# Mutating a nanobody against a DUF2442 protein

The target is a DUF2442 domain-containing protein from Chromatiaceae: MKLKHAHHLGAYRFALTFADGQVIECDLRELIGQHIAENEVPTAHVDLAWGCLEFLNGQVDIAPETLARYVGVLQERMRLDRI

The starting binder is a nanobody (VHH): QLQLVETGGGLVKPGGSLRLSCVVSGFTVSDYRMAWVRQAPGKELEWVSDIDEKDGKIYYADSVKGRFTISTDNAKNTLYLQMSSLKPEDTAVYYCARYSVLSDGGLHYWGQGTQVTVSS

The predicted pose of the binder on its target:
């Protein structure tokens, strides 16, 4: 499920809008904290072509399905990696 | 900014060979896990192979194991898929892709694809 919009609320908190219109307020610290320092969180940007949340000009990105599952808006999906 | 460009597709007879290339700009191929995926006409996307040079692990789908070889050339920042013993069921558009950094299997950046047609 593609991400449509991300609004940074401070620290690691976001209001996320998904393509189906669901809006979720969440804390992403545990998901991204080892990759993104708190002062780097404002680099957050949605790549609308792919529906991905990314940081640091695309150097760190989150698959939209991974983000949706983390915040509880996505049911189990088919994966395109090994299996 | 980030760009993946697949080339090397074409028409080939059964039993033939092709090498697909994916020239990458905007990131270093060896820093990420990279994949080839394909989509045959009227079918869902199928994972073909992936490689991560940092851990040295390479995986293949059963349907291509022993026939296809994934590799990289870091000097050219290029991902390859060497295909041999091609079959009509290998006919598909082949995409090069990068796994997302934060992912349980998700792909983010994709090329536009290159058509491979295996036909008499």
């Amino acid at each position: 499920m593609k991400l449509k919009h991300a609004h940074h609320l401070g620290a690691y908190r976001f209001a996320l809008t998904f393509a189906d219109g669901q809006v979720i307020e969440c804390d992403l610290r545990e998901l991204i904290g080892q990759h993104i320092a708190e002062n780097e969180v404002p680099t957050a940007h949605v790549d609308l072509a792919w529906g991905c949340l990314e940081f640091l000009n695309g150097q760190v990105d989150i698959a939209p399905e991974t983000l949706a599952r983390y915040v509880g808006v996505l049911q189990e999906r088919m994966r395109l990696d090994r299996i | 900014q980030l760009q993946l460009v697949e080339t090397g597709g074409g028409l080939v007879k059964p039993g033939g060979s092709l090498r697909l290339s994916c020239v990458v700009s905007g990131f270093t191929v060896s820093d990420y896990r990279m994949a080839w995926v394909r989509q045959a006409p009227g079918k869902e996307l199928e994972w073909v192979s992936d490689i991560d040079e940092k851990d040295g692990k390479i995986y293949y789908a059963d349907s291509v194991k022993g026939r296809f070889t994934i590799s990289t050339d870091n000097a050219k920042n290029t991902l390859y898929l060497q295909m041999s013993s091609l079959k009509p069921e290998d006919t598909a558009v082949y995409y090069c892709a990068r796994y997302s950094v934060l992912s349980d299997g998700g792909l983010h950046y994709w090329g536009q694809g290159t058509q491979v047609t295996v036909s008499s």

Residues are numbered sequentially along each chain, not by an antibody convention. All structures and binding effects here are computed, and however reasonable they look, none has been measured.

The site centres on a target strand containing V60, D61 and I62. On one side lie L31, I32 and H35; on the other are W50, C52 and the acids D47 and E54. Beyond the strand, A63 leads into a helix bearing P64, T66 and R69, and the chain ends in a loop with R82 and I83.

The starting nanobody, our first lead, engages mainly through its third binding loop, CDR3. Its V101 and L102 form backbone hydrogen bonds with the target, while its R98, S100 and H108 converge on target D61. Binder D104 forms a salt bridge with target R69, as does binder D50, in CDR2, with target R82. Each mutant is made from the current lead and compared with it.

## R98->M

The CDR3 mutation R98->M gives a poorer predicted binder. The arginine forms a salt bridge with target D61 and a hydrogen bond to the backbone of target G58. Methionine is long but uncharged and can replace neither bond. That is a likely cause, although the mutant cannot be placed reliably on the target.

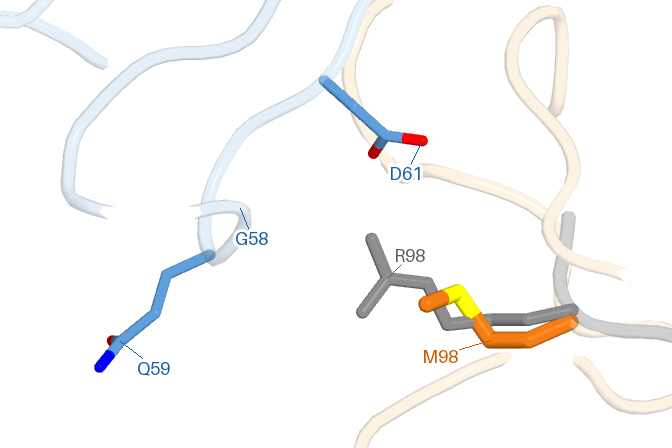
R98->M is laid onto the lead's pose near target G58, Q59 and D61, with the old side chain gray, the new one orange and target residues blue. In every panel, a dashed line is a polar contact in that particular model; the description keeps to bonds found in a majority of the models.

## S100->D/G105->R

With S100->D/G105->R, both in CDR3, the nanobody is a poorer predicted binder. S100 hydrogen-bonds to target D61 and rests against target A63, while G105 only grazes target D81. An aspartate beside D61 could be repelled, but the mutant's pose is uncertain and either mutation may be responsible.

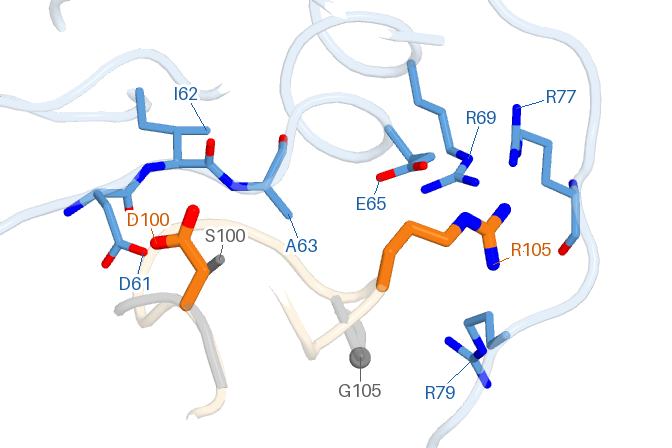
S100->D/G105->R is laid onto the lead's pose among target residues including D61, A63, E65, R69 and R79.

## S103->M

S103->M, in the middle of CDR3, makes a poorer predicted binder. The serine has only faint contact with target A63 and T66, and no dependable pose emerges for the mutant. The contacts leave this result unexplained.

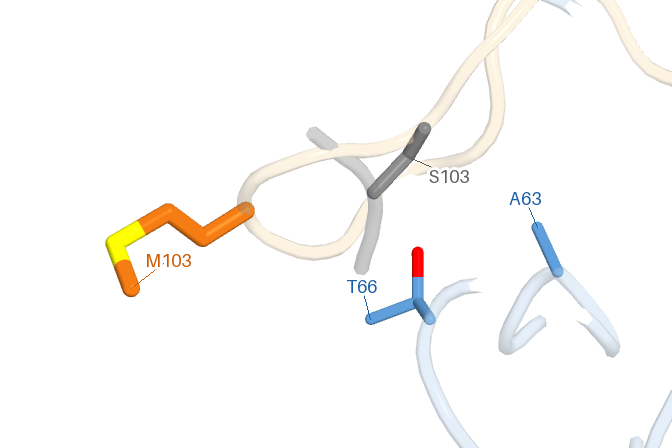
S103->M is shown with target A63 and T66.

## Y99->P

The Y99->P mutant is a poorer predicted binder. Y99, in CDR3, makes no consistent contact with the target, and the mutant's placement is unresolved. Proline restricts the backbone and removes an amide hydrogen, so it may distort the loop just before the residues that pair with the target strand.

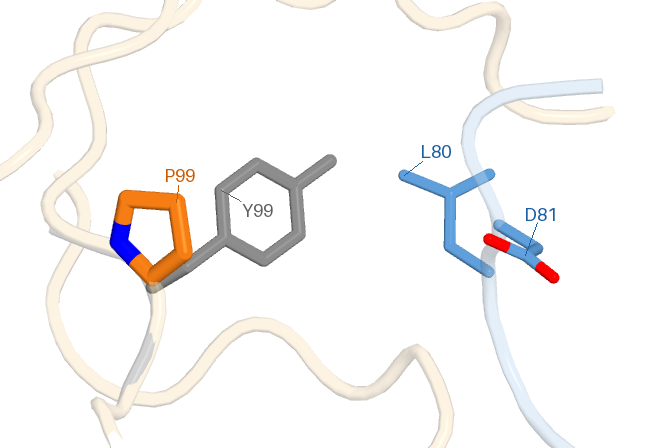
Y99->P is shown with target L80 and D81.

## V101->L

Making V101->L in CDR3 yields a poorer predicted binder. The valine lies against target V60 while its backbone hydrogen-bonds to target D61. Leucine is also hydrophobic but branches farther from the backbone, and its shape may suit this pairing less well. Without a reliable mutant pose, the explanation is tentative.

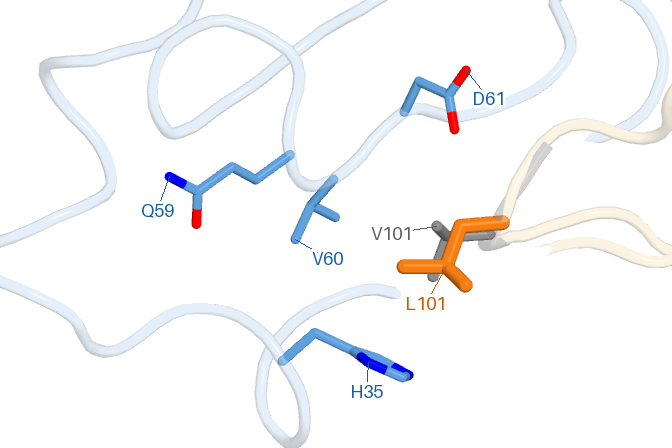
V101->L appears beside target H35, Q59, V60 and D61.

## L102->T

L102->T, at the next CDR3 position, produces a poorer predicted binder. The leucine nestles among target I32, H35 and I62, and its backbone bonds to target D61 and A63. Threonine is shorter and more polar, so it probably covers this largely hydrophobic patch less well, though the mutant's own contacts are uncertain.

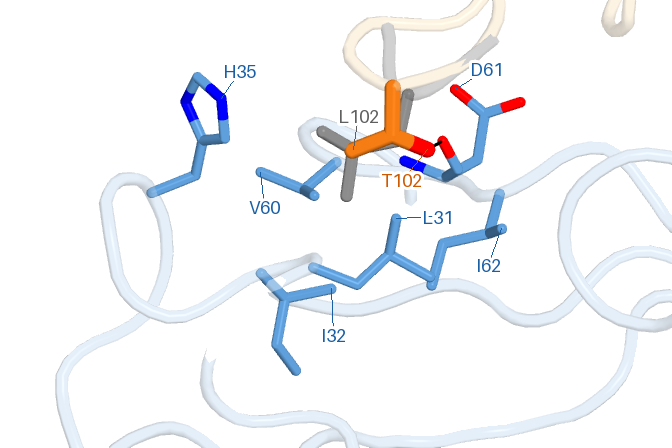
L102->T is shown among target residues including L31, I32, H35 and I62.

## H108->V

A nanobody carrying H108->V is a poorer predicted binder. H108, late in CDR3, hydrogen-bonds to target D47 and D61 and sits against target W50 and C52. The mutant has no well-defined pose, but a valine side chain cannot donate hydrogen bonds and presumably leaves those acids without a partner here.

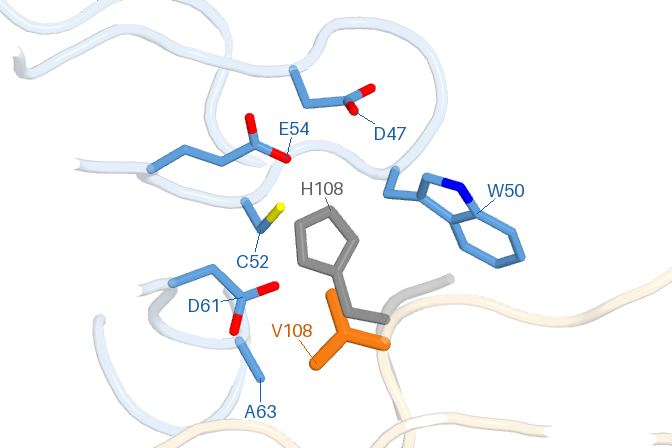
H108->V is shown with target D47, W50, C52, E54, D61 and A63.

## Y59->I/G105->K

Together, Y59->I/G105->K give a poorer predicted binder. Binder Y59, in CDR2, only brushes target R82, and binder G105 does the same with target D81. These light contacts explain little, and the mutant's pose is unsettled. Both mutants that put a long, positive side chain at 105 fare worse, but neither isolates that change.

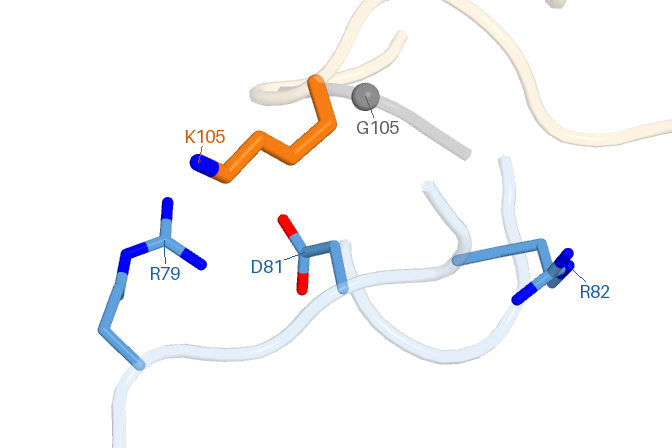
G105->K is shown near target R79, D81 and R82.

## S100->A

The mutation S100->A gives a better predicted binder and is carried forward. Alanine gives up the serine's hydrogen bond to target D61, keeps the packing against target D61 and A63, and adds target I62. This suggests that the position prefers a nonpolar side chain despite the nearby acid.

Elsewhere, binder L107 gains contact with target L80. Binder Y32 and Y109 lose their hydrogen bonds to target Q59 and E54, respectively, and framework W110 leaves target W50. A design can thus improve while shedding hydrogen bonds.

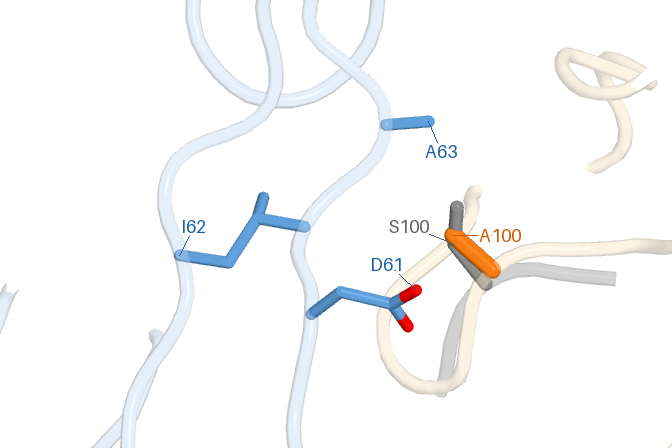
S100->A appears beside target D61, I62 and A63.

## H108->K

Adding H108->K makes the nanobody a better predicted binder. In the current lead, the histidine bonds to the backbone of target W50 and lies against target W50, C52 and P64. The pose shifts in the mutant, where lysine stays against W50 and forms salt bridges with target D47, E54 and D61. A flexible, positive side chain appears to suit this acidic cluster, consistent with the poorer result for valine.

Binder Y32 regains its bond to target Q59, and binder A100 trades target I62 for W50, while binder D104 and Y109 lose some packing. The current lead is now S100->A/H108->K.

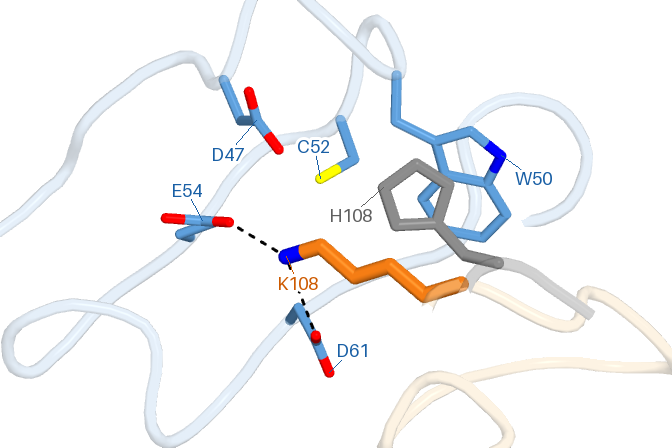
H108->K is shown with target D47, W50, C52, E54 and D61, the earlier binder laid onto the new pose.

## G106->Y

G106->Y in CDR3 results in a poorer predicted binder. The glycine scarcely meets target W50 and A63, whereas tyrosine packs against target A63 and P64. Binder Y109 gains contact with target W50, but binder A100 loses target W50 and D61, and binder L102 loses target L31. The ring may win its contacts by displacing more useful ones.

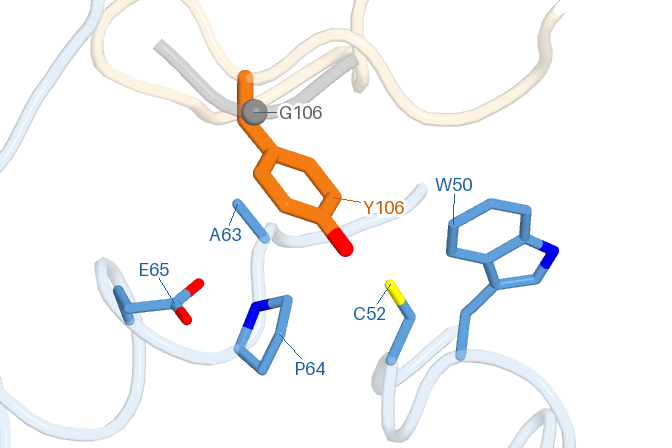
G106->Y is shown with target W50, C52, A63, P64 and E65.

## Y32->M

The CDR1 mutant Y32->M is a poorer predicted binder. Tyrosine hydrogen-bonds to the backbone of target Q59, a residue that methionine hardly reaches. Binder D104 gains a salt bridge and other contacts with target R77, but these apparently do not make up for the loss.

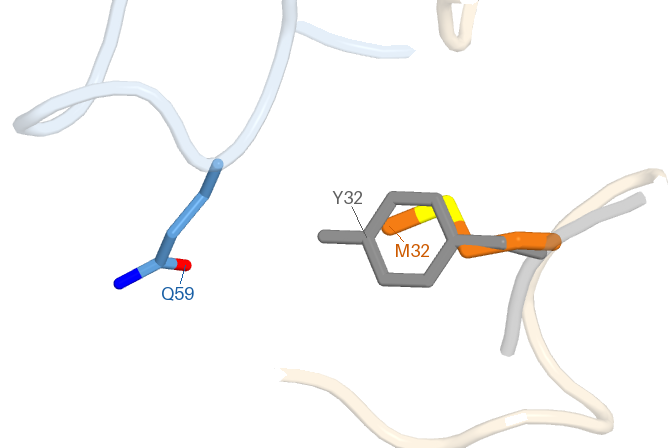
Y32->M appears beside target Q59.

## Y99->D

With Y99->D, the nanobody becomes a far poorer predicted binder. The tyrosine only skims target R82, and the mutant cannot be positioned with confidence, so direct contacts do not account for so large a drop. Since proline also fares worse here, the aromatic ring may help hold CDR3 in shape.

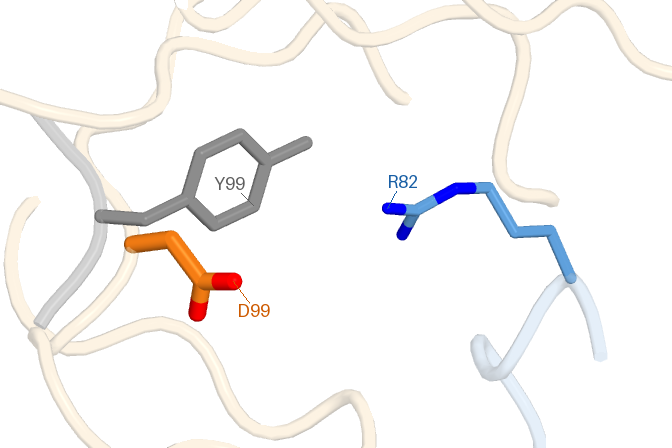
Y99->D is shown with target R82.

## L107->E

Introducing L107->E into CDR3 gives a poorer predicted binder. The leucine makes only glancing contact with target W50. In a shifted pose, glutamate forms a salt bridge with target R69, hydrogen-bonds to target T66, and lies against target A63 and the like-charged E65.

Despite some new packing elsewhere, binder A100 loses target W50 and D61, and binder V101 loses its backbone pairing with D61. The new polar contacts seem not to repay the repulsion and the disturbance at the centre of the interface.

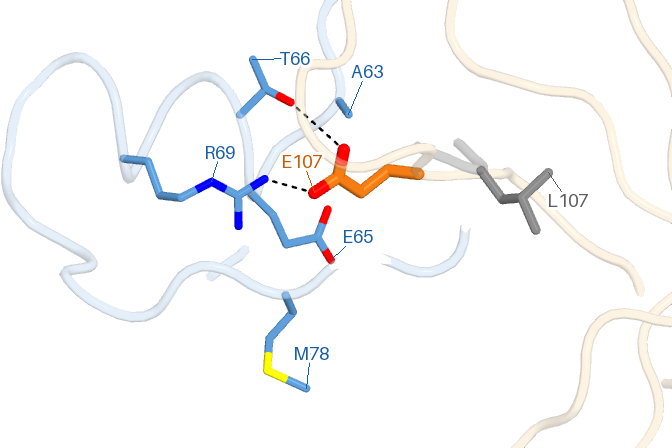
L107->E is shown with target A63, E65, T66, R69 and M78, the earlier binder laid onto the new pose.

## A100->F

A100->F yields a far better predicted binder. Alanine touches target W50, D61 and A63; phenylalanine keeps these and extends to target C52, I62 and P64. The ring probably fills a largely nonpolar hollow that alanine only begins to occupy, continuing the trend from serine to alanine.

Binder V101 also gains contact with target H35. The improvement comes even though binder D104 loses a hydrogen bond to target T66 and binder K108 loses its salt bridge with target D47. The current lead becomes S100->F/H108->K.

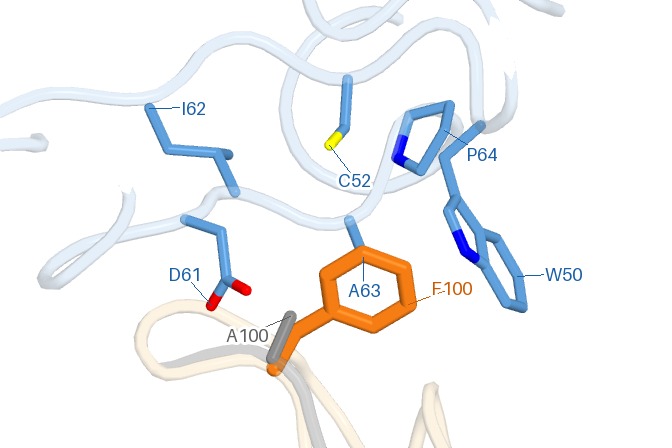
A100->F is shown among target W50, C52, D61, I62, A63 and P64.

## Y109->L

At the end of CDR3, Y109->L makes a poorer predicted binder. Tyrosine has marginal contact with target W50, and leucine has no lasting contact with the target. So small a difference at the interface offers no clear explanation.

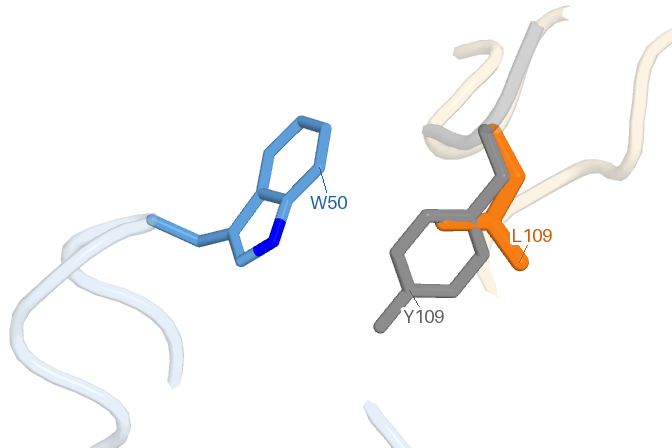
Y109->L is shown with target W50.

## Y32->H

The Y32->H mutant is a poorer predicted binder. Like methionine, histidine loses the hydrogen bond to the backbone of target Q59 and makes only slight contact there. Histidine is aromatic and can donate a hydrogen bond, so the longer reach of the tyrosine hydroxyl may be what matters.

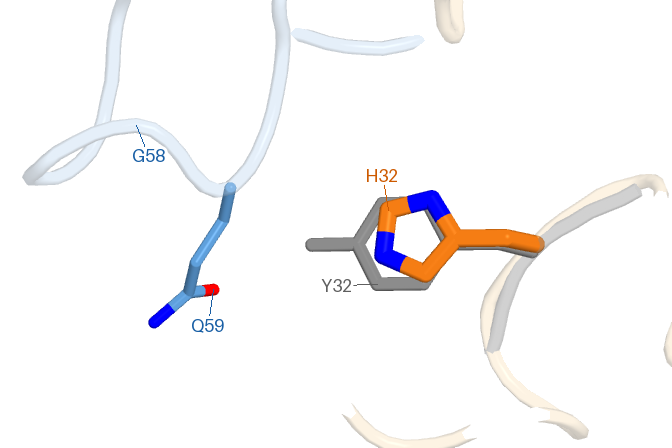
Y32->H appears beside target G58 and Q59.

## V101->D

V101->D turns the current lead into a far poorer predicted binder. Aspartate keeps the valine's backbone bonds to target D61 and its contact with target V60, and even adds a bond to the D61 backbone. However, it loses target H35 and brings a negative charge close to D61. Binder L102 also loses target L31. Repulsion and the cost of partly burying a charge probably outweigh the contacts that binder D104 and Y109 gain with target T66 and W50.

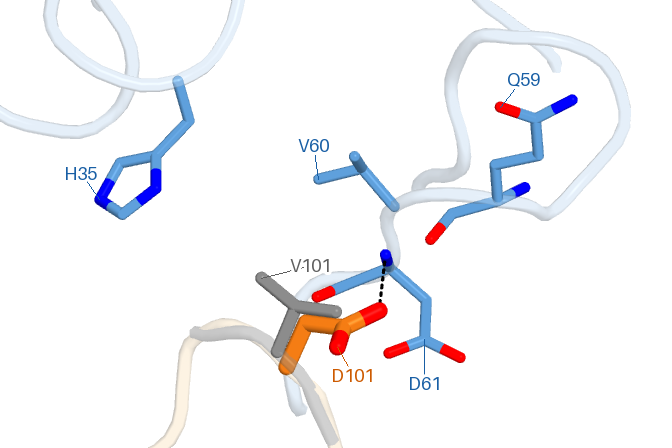
V101->D is shown with target H35, Q59, V60 and D61.

## V101->F/K108->R

The double mutant V101->F/K108->R is a better predicted binder, and both mutations are kept. Phenylalanine preserves the valine's packing against target H35 and V60 and its backbone bonds to target D61. Arginine retains the lysine's contacts with target W50, E54 and D61, restores the salt bridge with target D47, and adds packing against D61. Binder L102 loses contact with target I32.

Arginine's broad charged group may span the acidic cluster more readily than lysine's amine. Neither mutation is tested alone, however, so the gain belongs to the pair.

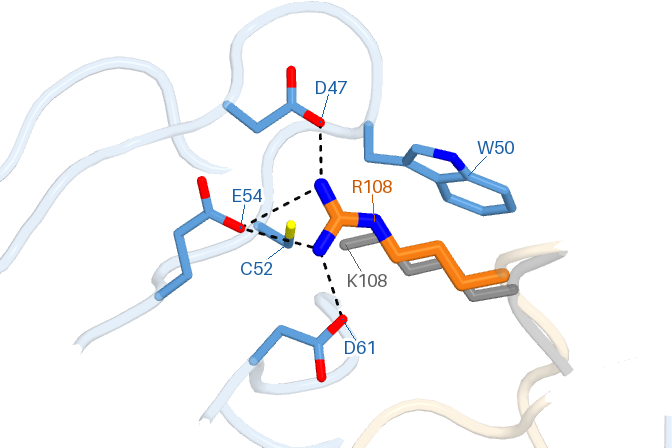
K108->R is shown with target D47, W50, C52, E54 and D61.

## S100->F/V101->F/H108->R

The best design overall has this sequence: QLQLVETGGGLVKPGGSLRLSCVVSGFTVSDYRMAWVRQAPGKELEWVSDIDEKDGKIYYADSVKGRFTISTDNAKNTLYLQMSSLKPEDTAVYYCARYFFLSDGGLRYWGQGTQVTVSS

It differs from the start by S100->F/V101->F/H108->R and is a far better predicted binder, with a confidently modelled interface. Unchanged residues also hold the target's tail: binder W47, D50, Y59 and Y99 meet target R82, while binder W47, G105 and L107 meet target I83. Binder R33 remains close to the like-charged R82.

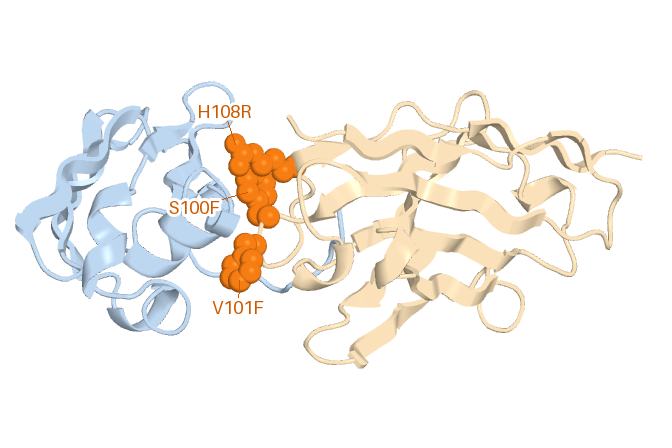
The whole final complex has the target in pale blue, the binder in pale orange and the side chains of S100->F/V101->F/H108->R as orange spheres.

## What this target wants from a binder

The predictions favor a CDR3 whose backbone at 101 and 102 pairs with target D61 and A63. Beside this pairing, they favor a large aromatic side chain at binder position 100, against target W50, C52 and P64, and a long, positive one at 108, facing target D47, E54 and D61. Leucine suits 102. Position 101 accepts valine, or phenylalanine in the company of R108, but the result for leucine shows that hydrophobicity alone is not enough.

They also favor keeping binder R98 opposite target D61 and binder Y32 within reach of target Q59. Binder Y99, S103 and Y109 are worth retaining even where their contacts look slight. The salt bridges from binder D50 and D104 persist in the final design, though no mutant tests them.

The changes to avoid are an acid near target D61, especially at binder position 101, a small nonpolar residue at 108, and side chains at 106 or 107 that gain peripheral contacts while loosening those of binder residues 100 to 102.